User: The target is bacterial thioredoxin.

Target sequence: MSEKVKVVCPHCAKVNKIPKKESYAKANCGHCRESLLDSRPIEVDKEDLLHVLVNSDIPVIVDFWAPWCGPCRQMAPAYEEAALEIPLQAQFLKVNTEEHQDLGAAYGIQSIPTLIAFKGTQEMERLSGAMSADGLVNWAKQFV

Starting minibinder: REFPGSEEEMNDMALAFFANDQIYERMFKESGDREGLAAFQRLREDMQELFREFYEYVRRRRRR

Backbone model:
Amino acid sequence: MSEKVKVVCPHCAKVNKIPKKESYAKANCGHCRESLLDSRPIEVDKEDLLHVLVNSDIPVIVDFWAPWCGPCRQMAPAYEEAALEIPLQAQFLKVNTEEHQDLGAAYGIQSIPTLIAFKGTQEMERLSGAMSADGLVNWAKQFV
Amino acid sequence: REFPGSEEEMNDMALAFFANDQIYERMFKESGDREGLAAFQRLREDMQELFREFYEYVRRRRRR
């Protein structure tokens, strides 16, 4: 008997229950049929963020950023690389704090980039400042 | 409608509750209030279930 975990489809936002594994060769959304292995970071608003947090059984990493923030833009390729390295071990999201000032205020974001790791709705840890792709992967794996 | 507020009110309620989750839990742990901690953990579970239902409802109503 295999343990199942809930993950939120990055394409259609529907919840999928999949067998818990260390890695997946193939995993398709049962609703839209797109690949769940497409782990590229997703820009989210308040509703999308909270939907993921209440439904996901895998860790969720959130990059709070802004377009005017040079270090945020410089980190973006590393954030994407990290996300693509560990599909379905963690889900990577981005919040543009210029567009979503209420999210920045609610989570007490005082500098950017700030990275928060969640398990469900619970904040596990936060880090301020840009990180390398390897740093992001090693950090995210602490919560897997 | 079967929820205690409008969609905007529900989203605001969820954000207010979940963004402060760690603060409340830490408060109970640091005070040694084990009954309060257990009650808070049950409330969190109830709130998570409520908002799972809410976000499924909202998502179902929205189409391309």
């Amino acid at each position: 008997m295999s343990e199942k975990v809930k993950v939120v489809c990055p394409h259609c936002a529907k919840v999928n229950k999949i067998p818990k594994k260390e890695s997946y060769a193939k995993a398709n959304c049962g609703h839209c049929r797109e690949s769940l292995l497409d782990s590229r970071p997703i820009e989210v608003d308040k509703e999308d963020l909270l939907h993921v947090l209440v439904n996901s059984d895998i860790p969720v990493i959130v990059d709070f950023w802004a377009p005017w923030c040079g270090p945020c833009r410089q980190m973006a390729p590393a954030y994407e690389e990290a996300a693509l390295e560990i599909p379905l071990q963690a889900q990577f999201l981005k919040v543009n704090t210029e567009e979503h000032q209420d999210l920045g205020a609610a989570y007490g974001i005082q500098s950017i980039p700030t990275l928060i790791a969640f398990k469900g709705t619970q904040e596990m840890e936060r880090l301020s400042g840009a990180m390398s792709a390897d740093g992001l992967v090693n950090w995210a794996k602490q919560f897997v | 409608r079967e929820f205690p507020g409008s969609e905007e009110e529900m989203n605001d309620m969820a954000l207010a509750f979940f963004a402060n989750d760690q603060i409340y839990e830490r408060m109970f742990k640091e005070s040694g209030d084990r009954e309060g901690l257990a009650a808070f953990q049950r409330l969190r579970e109830d709130m998570q279930e409520l908002f799972r239902e809410f976000y499924e409802y909202v998502r179902r109503r929205r189409r391309r």

All structures and binding outcomes here are computed predictions, not measurements. With binder tyrosine 55 changed to leucine, is binding tightened or loosened?

Expert: Loosened, going by the prediction. Tyr55, on the binder's second helix, rests against target Glu47, Leu50 and His51. Leucine keeps Glu47 and His51 but loses Leu50, so it may cover this patch less well than the ring. The starting design remains the template, the best so far and the basis for the next substitution.

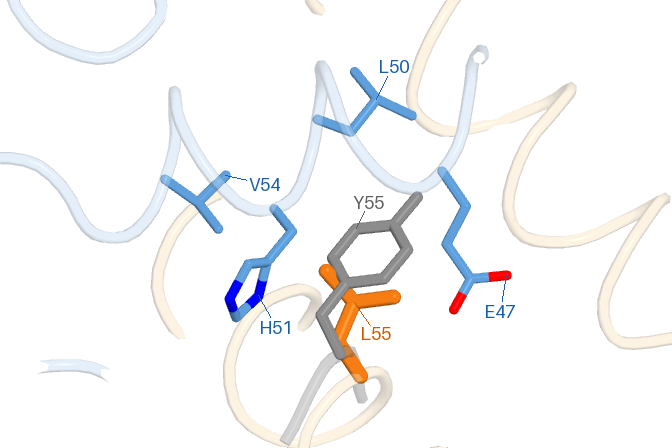
Tyrosine 55 to leucine, with the old side chain gray, the new one orange, and target Glu47, Leu50, His51 and Val54 blue. Throughout, dashed lines are the polar contacts of just the one model drawn; a bond that most other predictions lack is treated as absent in the text.

User: Does changing binder leucine 15 to alanine weaken binding?

Expert: Yes, it is predicted to. From the first helix, Leu15 reaches target Lys46, Leu103, Ala106 and Tyr107, whereas alanine reaches only Lys46. A methyl group is probably too short to bury this largely hydrophobic surface. The template keeps leucine.

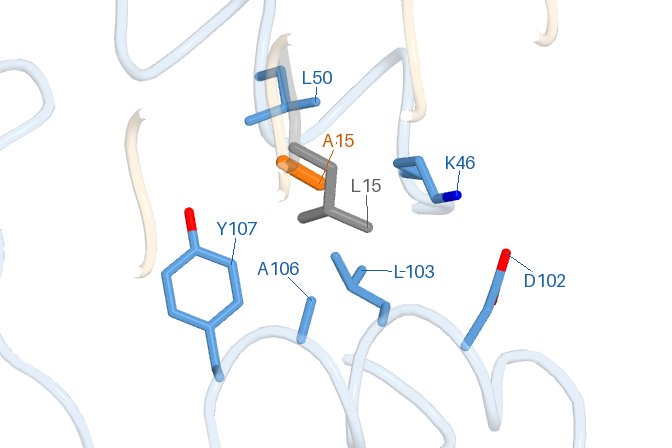
Leucine 15 to alanine, beside target Lys46, Leu103, Ala106 and Tyr107.

User: Is binding lower or higher after changing binder aspartate 12 to phenylalanine, arginine 44 to leucine, phenylalanine 51 to glutamate and arginine 62 to asparagine?

Expert: Far lower in the prediction, with no reliable placement of the binder. In the template, Asp12 and Arg62 form salt bridges with target Lys46 and Glu47, respectively, and Arg44 hydrogen-bonds to target Gln122. The substitutions remove those charged groups and put a charge where Phe51 grazes target Val54. Any of them could contribute, and none is kept.

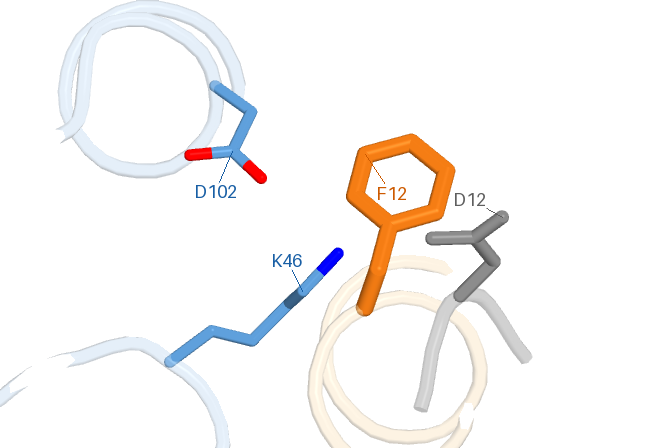
Aspartate 12 to phenylalanine, superimposed on the template's pose near target Lys46 and Asp102.

User: Is a binder with asparagine 11 to glutamate, aspartate 12 to glutamate, alanine 19 to valine and alanine 38 to glutamate predicted to bind more strongly?

Expert: No, it is expected to bind more weakly, so the template stands. Binder Glu12 retains the salt bridge to target Lys46, Val19 still meets target Ala106 and Tyr107, and Glu38 has no stable contact. However, binder Glu11 lies near target Glu47, and binder Glu12 near target Asp102. Repulsion between these acids is plausible, though no substitution is isolated.

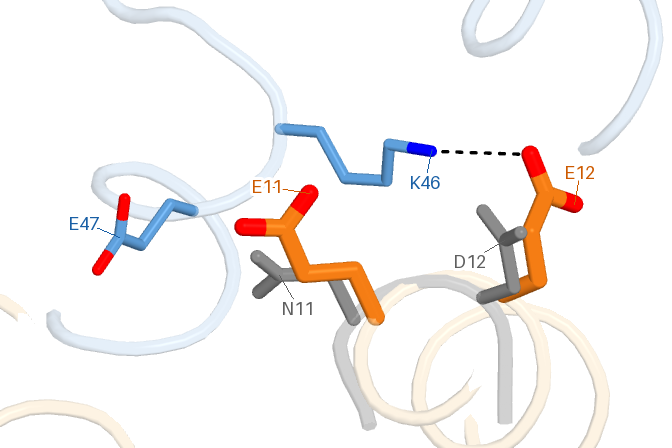
Asparagine 11 and aspartate 12 each to glutamate, with target Lys46 and Glu47.

User: With binder leucine 15 to methionine, phenylalanine 18 to leucine, phenylalanine 51 to isoleucine and arginine 62 to phenylalanine, is binding tightened or loosened?

Expert: Greatly loosened, as modeled, and no dependable complex emerges. The design reshapes binder Leu15 and also Phe18, which lies against target Val54 and Thr121, while giving up the charge that pairs with target Glu47. Hydrophobic replacements need not fit the same space, but the cause cannot be singled out here. The template is unchanged.

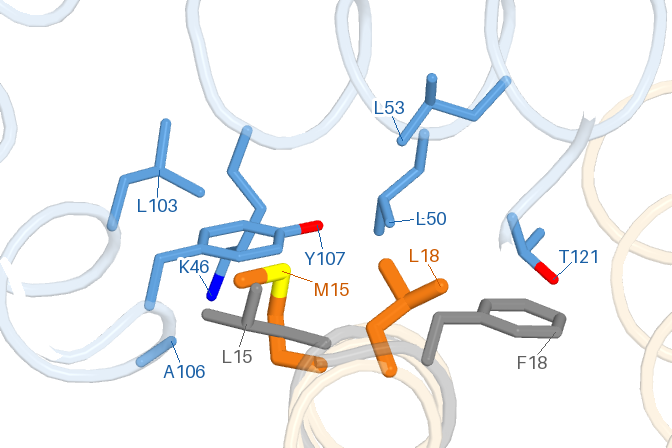
Leucine 15 to methionine and phenylalanine 18 to leucine, with target Leu50, Leu103, Tyr107 and Thr121.

User: Does binder alanine 38 to arginine weaken binding?

Expert: No, predicted binding looks unaffected. Neither side chain at this second-helix position makes lasting contact with the target, which probably explains why added bulk and charge matter little. The template retains alanine.

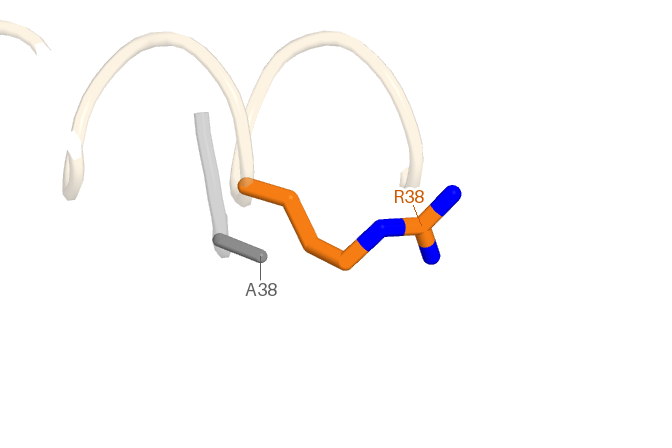
Alanine 38 to arginine, with no target residue near enough to draw.

User: Is binding lower or higher after binder leucine 15 to proline, alanine 19 to glutamate, valine 58 to methionine and arginine 59 to asparagine?

Expert: Much lower, by prediction, and the binder's position becomes uncertain. Proline may distort the first helix, while glutamate brings a charge to where Ala19 meets target Ala106 and Tyr107. Asparagine also cannot reproduce the salt bridge from binder Arg59 to target Asp48. These possible costs cannot be separated, and the design is set aside.

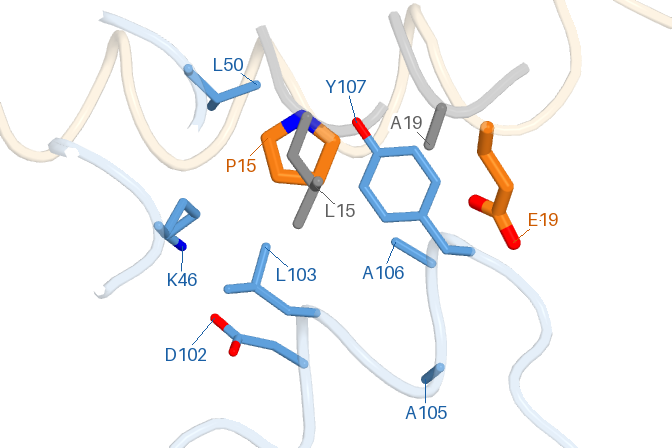
Leucine 15 to proline and alanine 19 to glutamate, overlaid on the template's pose beside target Leu103, Ala106 and Tyr107.

User: Is a binder with asparagine 11 to glutamate, phenylalanine 18 to leucine, alanine 19 to tryptophan and glutamine 22 to asparagine predicted to bind more strongly?

Expert: No, its computed binding is far weaker, without a trustworthy bound arrangement. These positions all line the first helix's binding face. Tryptophan may crowd target Ala106 and Tyr107, while the shorter side chains at binder positions 18 and 22 may fall short of target Val54 and Glu123, respectively. Both ideas are inferences from the template, which stays.

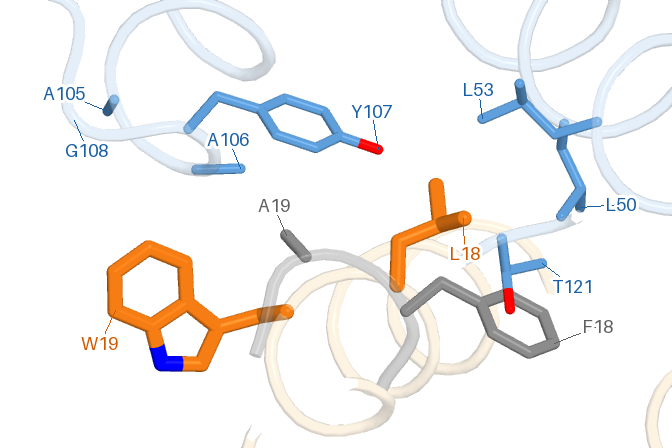
Phenylalanine 18 to leucine and alanine 19 to tryptophan, with target Leu50, Ala106, Tyr107 and Thr121.

User: With binder arginine 44 to proline, is binding tightened or loosened?

Expert: Sharply loosened, the prediction suggests, leaving no credible docked position. Arg44 leans on target Gln122 and hydrogen-bonds to it. Proline cannot donate that bond, and it also lacks the backbone amide hydrogen that a helix relies on. The damage may therefore extend to the shape of the second helix. Arginine stays.

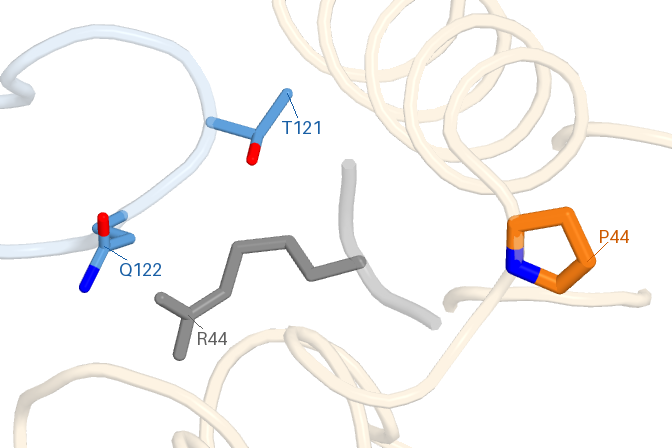
Arginine 44 to proline, placed on the template's pose near target Thr121 and Gln122.

User: Does binder alanine 14 to glycine weaken binding?

Expert: No, it strengthens predicted binding, and this design becomes the template. Both residues only brush target Leu50, so the local contact does not explain the gain. Elsewhere, binder Gln48 settles against target Thr121 and binder Phe51 against target Val54, although binder Arg59 leaves target Ala13 and binder Arg63 approaches the like-charged target Lys14. Removing the methyl group may let the helices seat a little differently.

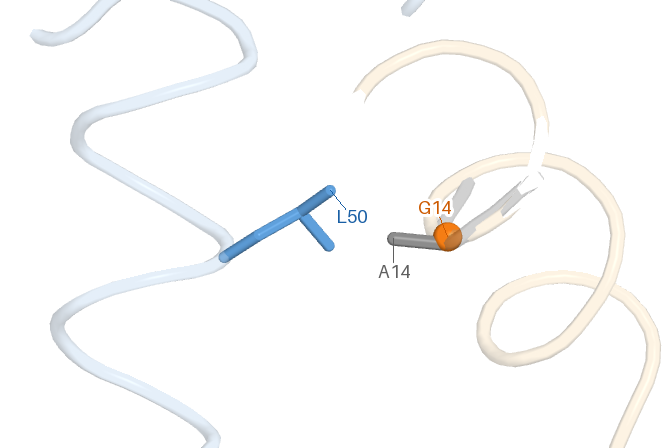
Alanine 14 to glycine, next to target Leu50.

User: Is binding lower or higher after binder asparagine 11 to leucine?

Expert: Lower, as computed. Leucine touches target Lys46 and Glu47 just as asparagine does, and the losses appear elsewhere. Binder Gln22 loses its hydrogen bond to the backbone of target Glu123, Phe51 its packing with target Val54, and Arg59 its salt bridge to target Asp48. A small shift across the interface may be responsible. The Gly14 template stands.

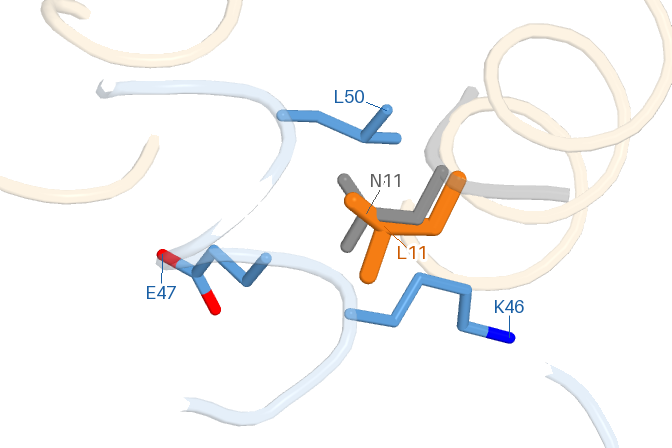
Asparagine 11 to leucine, with target Lys46, Glu47 and Leu50.

User: On this template, is the tyrosine 55 to leucine variant predicted to bind more strongly?

Expert: No, it is again modeled as binding more weakly, and is not adopted. This time leucine keeps target Glu47, Leu50 and His51, so losing Leu50 cannot be the whole explanation for the earlier result. Binder Phe51 slips from target Val54, and a new hydrogen bond from binder Glu25 to target Gln122 apparently does not compensate.

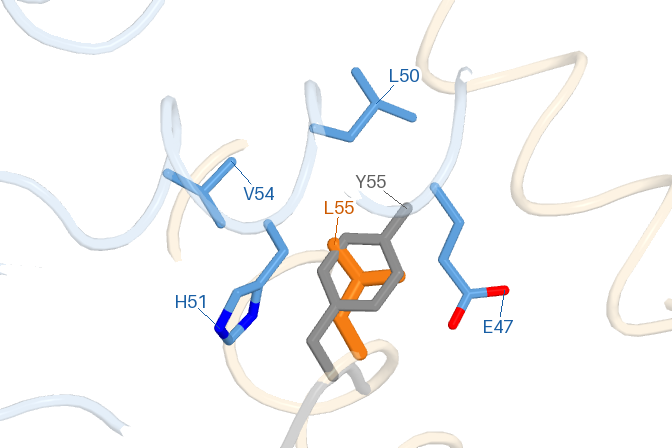
Tyrosine 55 to leucine, facing target Glu47, Leu50, His51 and Val54.

User: With binder asparagine 11 to methionine, leucine 15 to alanine, aspartate 21 to valine and arginine 62 to glutamate, is binding tightened or loosened?

Expert: Loosened a great deal in the prediction, which yields no convincing complex. Alanine at binder position 15 is already unfavorable alone in the starting design, and Glu62 reverses the charge that pairs with target Glu47. Both are reasonable suspects, though the other substitutions may contribute. The template holds.

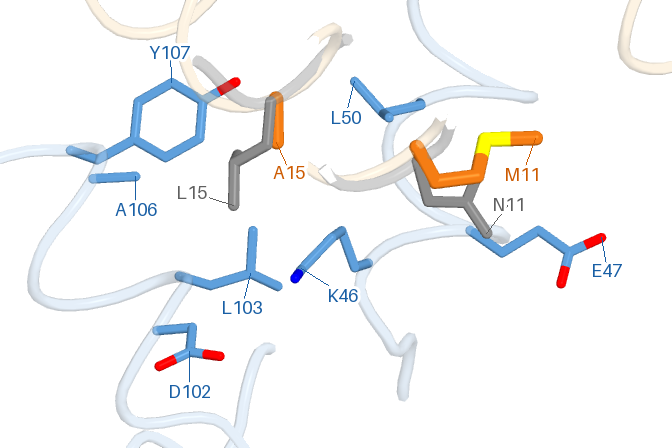
Leucine 15 to alanine and asparagine 11 to methionine, with target Lys46, Glu47, Leu103 and Tyr107.

User: Does combining binder leucine 50 to phenylalanine, phenylalanine 51 to methionine, tyrosine 55 to leucine and arginine 63 to alanine weaken binding?

Expert: Yes, predicted binding falls. Binder Met51 only skims target Leu50 and Val54, Leu55 misses target Glu47, and Phe50 has no consistent target partner. The salt bridge from binder Arg59 to target Asp48 also disappears. Ala63 removes a like-charge pairing with target Lys14, but loses the packing there too. Thinner packing overall may explain the result, and nothing carries forward.

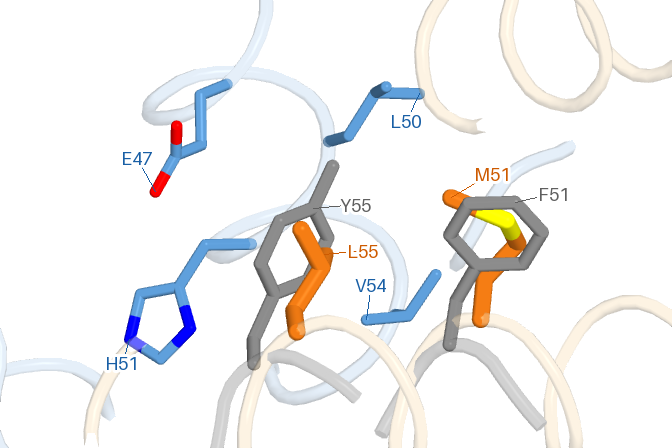
Tyrosine 55 to leucine and phenylalanine 51 to methionine, with target Glu47, Leu50, His51 and Val54.

User: Is binding lower or higher after binder asparagine 11 to leucine, phenylalanine 40 to methionine, tyrosine 55 to leucine and valine 58 to arginine?

Expert: Higher, according to the prediction, and all four substitutions enter the template. Where binder Val58 hardly reaches target Glu47, Arg58 lies against it and forms a salt bridge. Binder Leu11 and Leu55 keep their predecessors' partners, and Met40 has no persistent target contact. Binder Arg59 trades its bridge with target Asp48 for contact with target Ala13 and a hydrogen bond to the backbone of target Cys12, while binder Phe51 loses target Val54.

Since each leucine is unfavorable alone, Arg58 is an appealing explanation, but no design isolates it. A substitution that costs something by itself can still belong to a better combination.

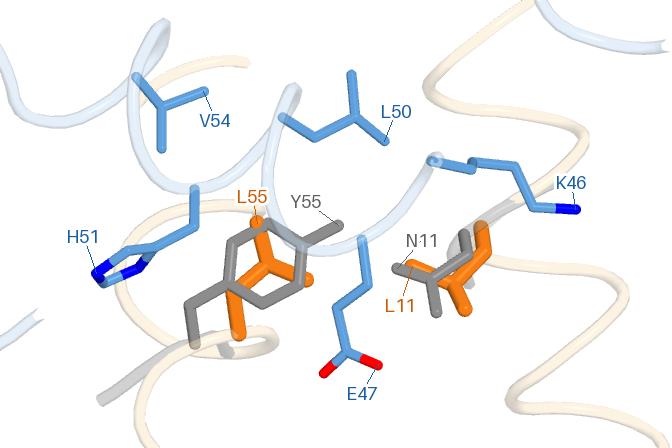
Tyrosine 55 and asparagine 11 each to leucine, with target Lys46, Glu47, Leu50 and His51.

User: Is a binder with glutamate 49 to glutamine predicted to bind more strongly?

Expert: No, its expected binding is comparable. Neither residue at this second-helix position engages the target steadily, so the charge seems to matter little. The template keeps glutamate.

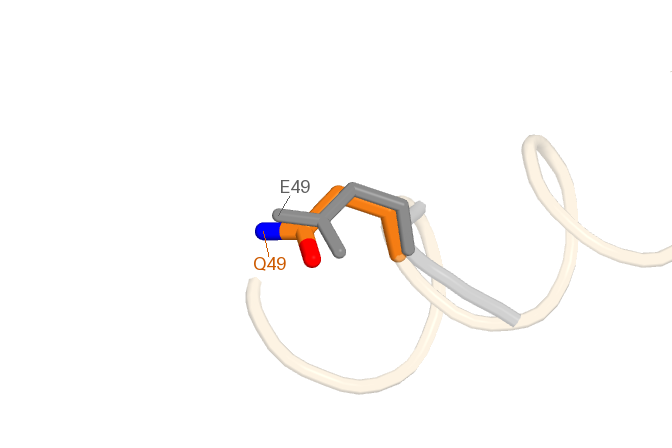
Glutamate 49 to glutamine, with no target residue within drawing range.

User: With binder leucine 11 to methionine, phenylalanine 18 to glycine, alanine 19 to glycine and leucine 55 to aspartate, is binding tightened or loosened?

Expert: Severely loosened, as predicted, with no well-defined binding position. The glycines strip away side chains that meet target Val54, Thr121, Ala106 and Tyr107, and may destabilize the first helix. Aspartate puts a negative charge where leucine touches target Glu47 and Leu50. Their separate effects are unknown, and the template is retained.

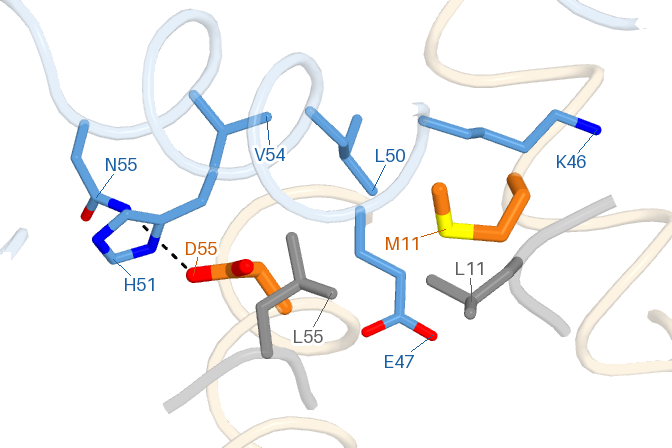
Leucine 55 to aspartate and leucine 11 to methionine, with target Lys46, Glu47, Leu50 and His51.

User: Which design is best overall?

Expert: The one combining alanine 14 to glycine with asparagine 11 to leucine, phenylalanine 40 to methionine, tyrosine 55 to leucine and valine 58 to arginine. Its predicted binding is far better than the starting design's, and its interface is modeled with confidence.

Final sequence: REFPGSEEEMLDMGLAFFANDQIYERMFKESGDREGLAAMQRLREDMQELFREFLEYRRRRRRR

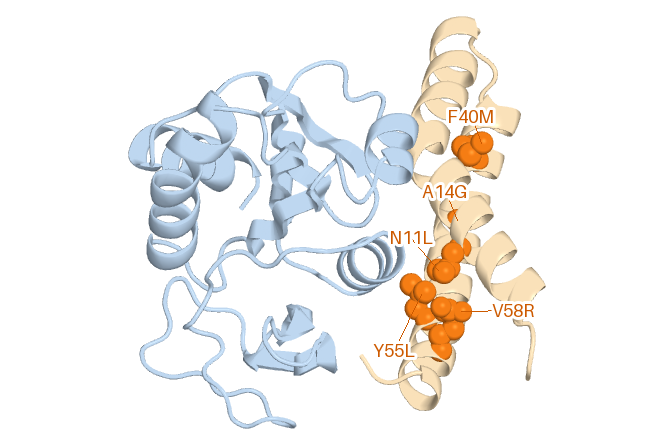
The whole final complex, with the target pale blue, the binder pale orange and side chains that differ from the start as orange spheres.

User: What does this target want from a binder?

Expert: The predictions favor a hydrophobic center with polar partners around it. On the binder's first helix, that means leucine at 15 against target Leu103, Ala106 and Tyr107, with glycine at 14. The best design also keeps aromatic Phe18 and small Ala19, though these are only varied in combinations.

On the second helix, position 55 covers target Glu47, Leu50 and His51. Tyrosine is favored over leucine in direct comparisons, as is asparagine at binder position 11, and the leucines succeed only together with Met40 and Arg58. Around the edge, the favored binder offers acidic Glu8 and Asp12 to target Lys46, basic Arg58 to target Glu47, and long polar side chains at 22, 44 and 48 to the target stretch from Thr121 to Glu123.

The predictions argue against proline within the helices and against trimming binder Leu15 to alanine. With less certainty, they also disfavor shrinking binder Phe18, putting great bulk or a charge at 19, and placing acids at binder positions 11, 55 or 62, near target Glu47.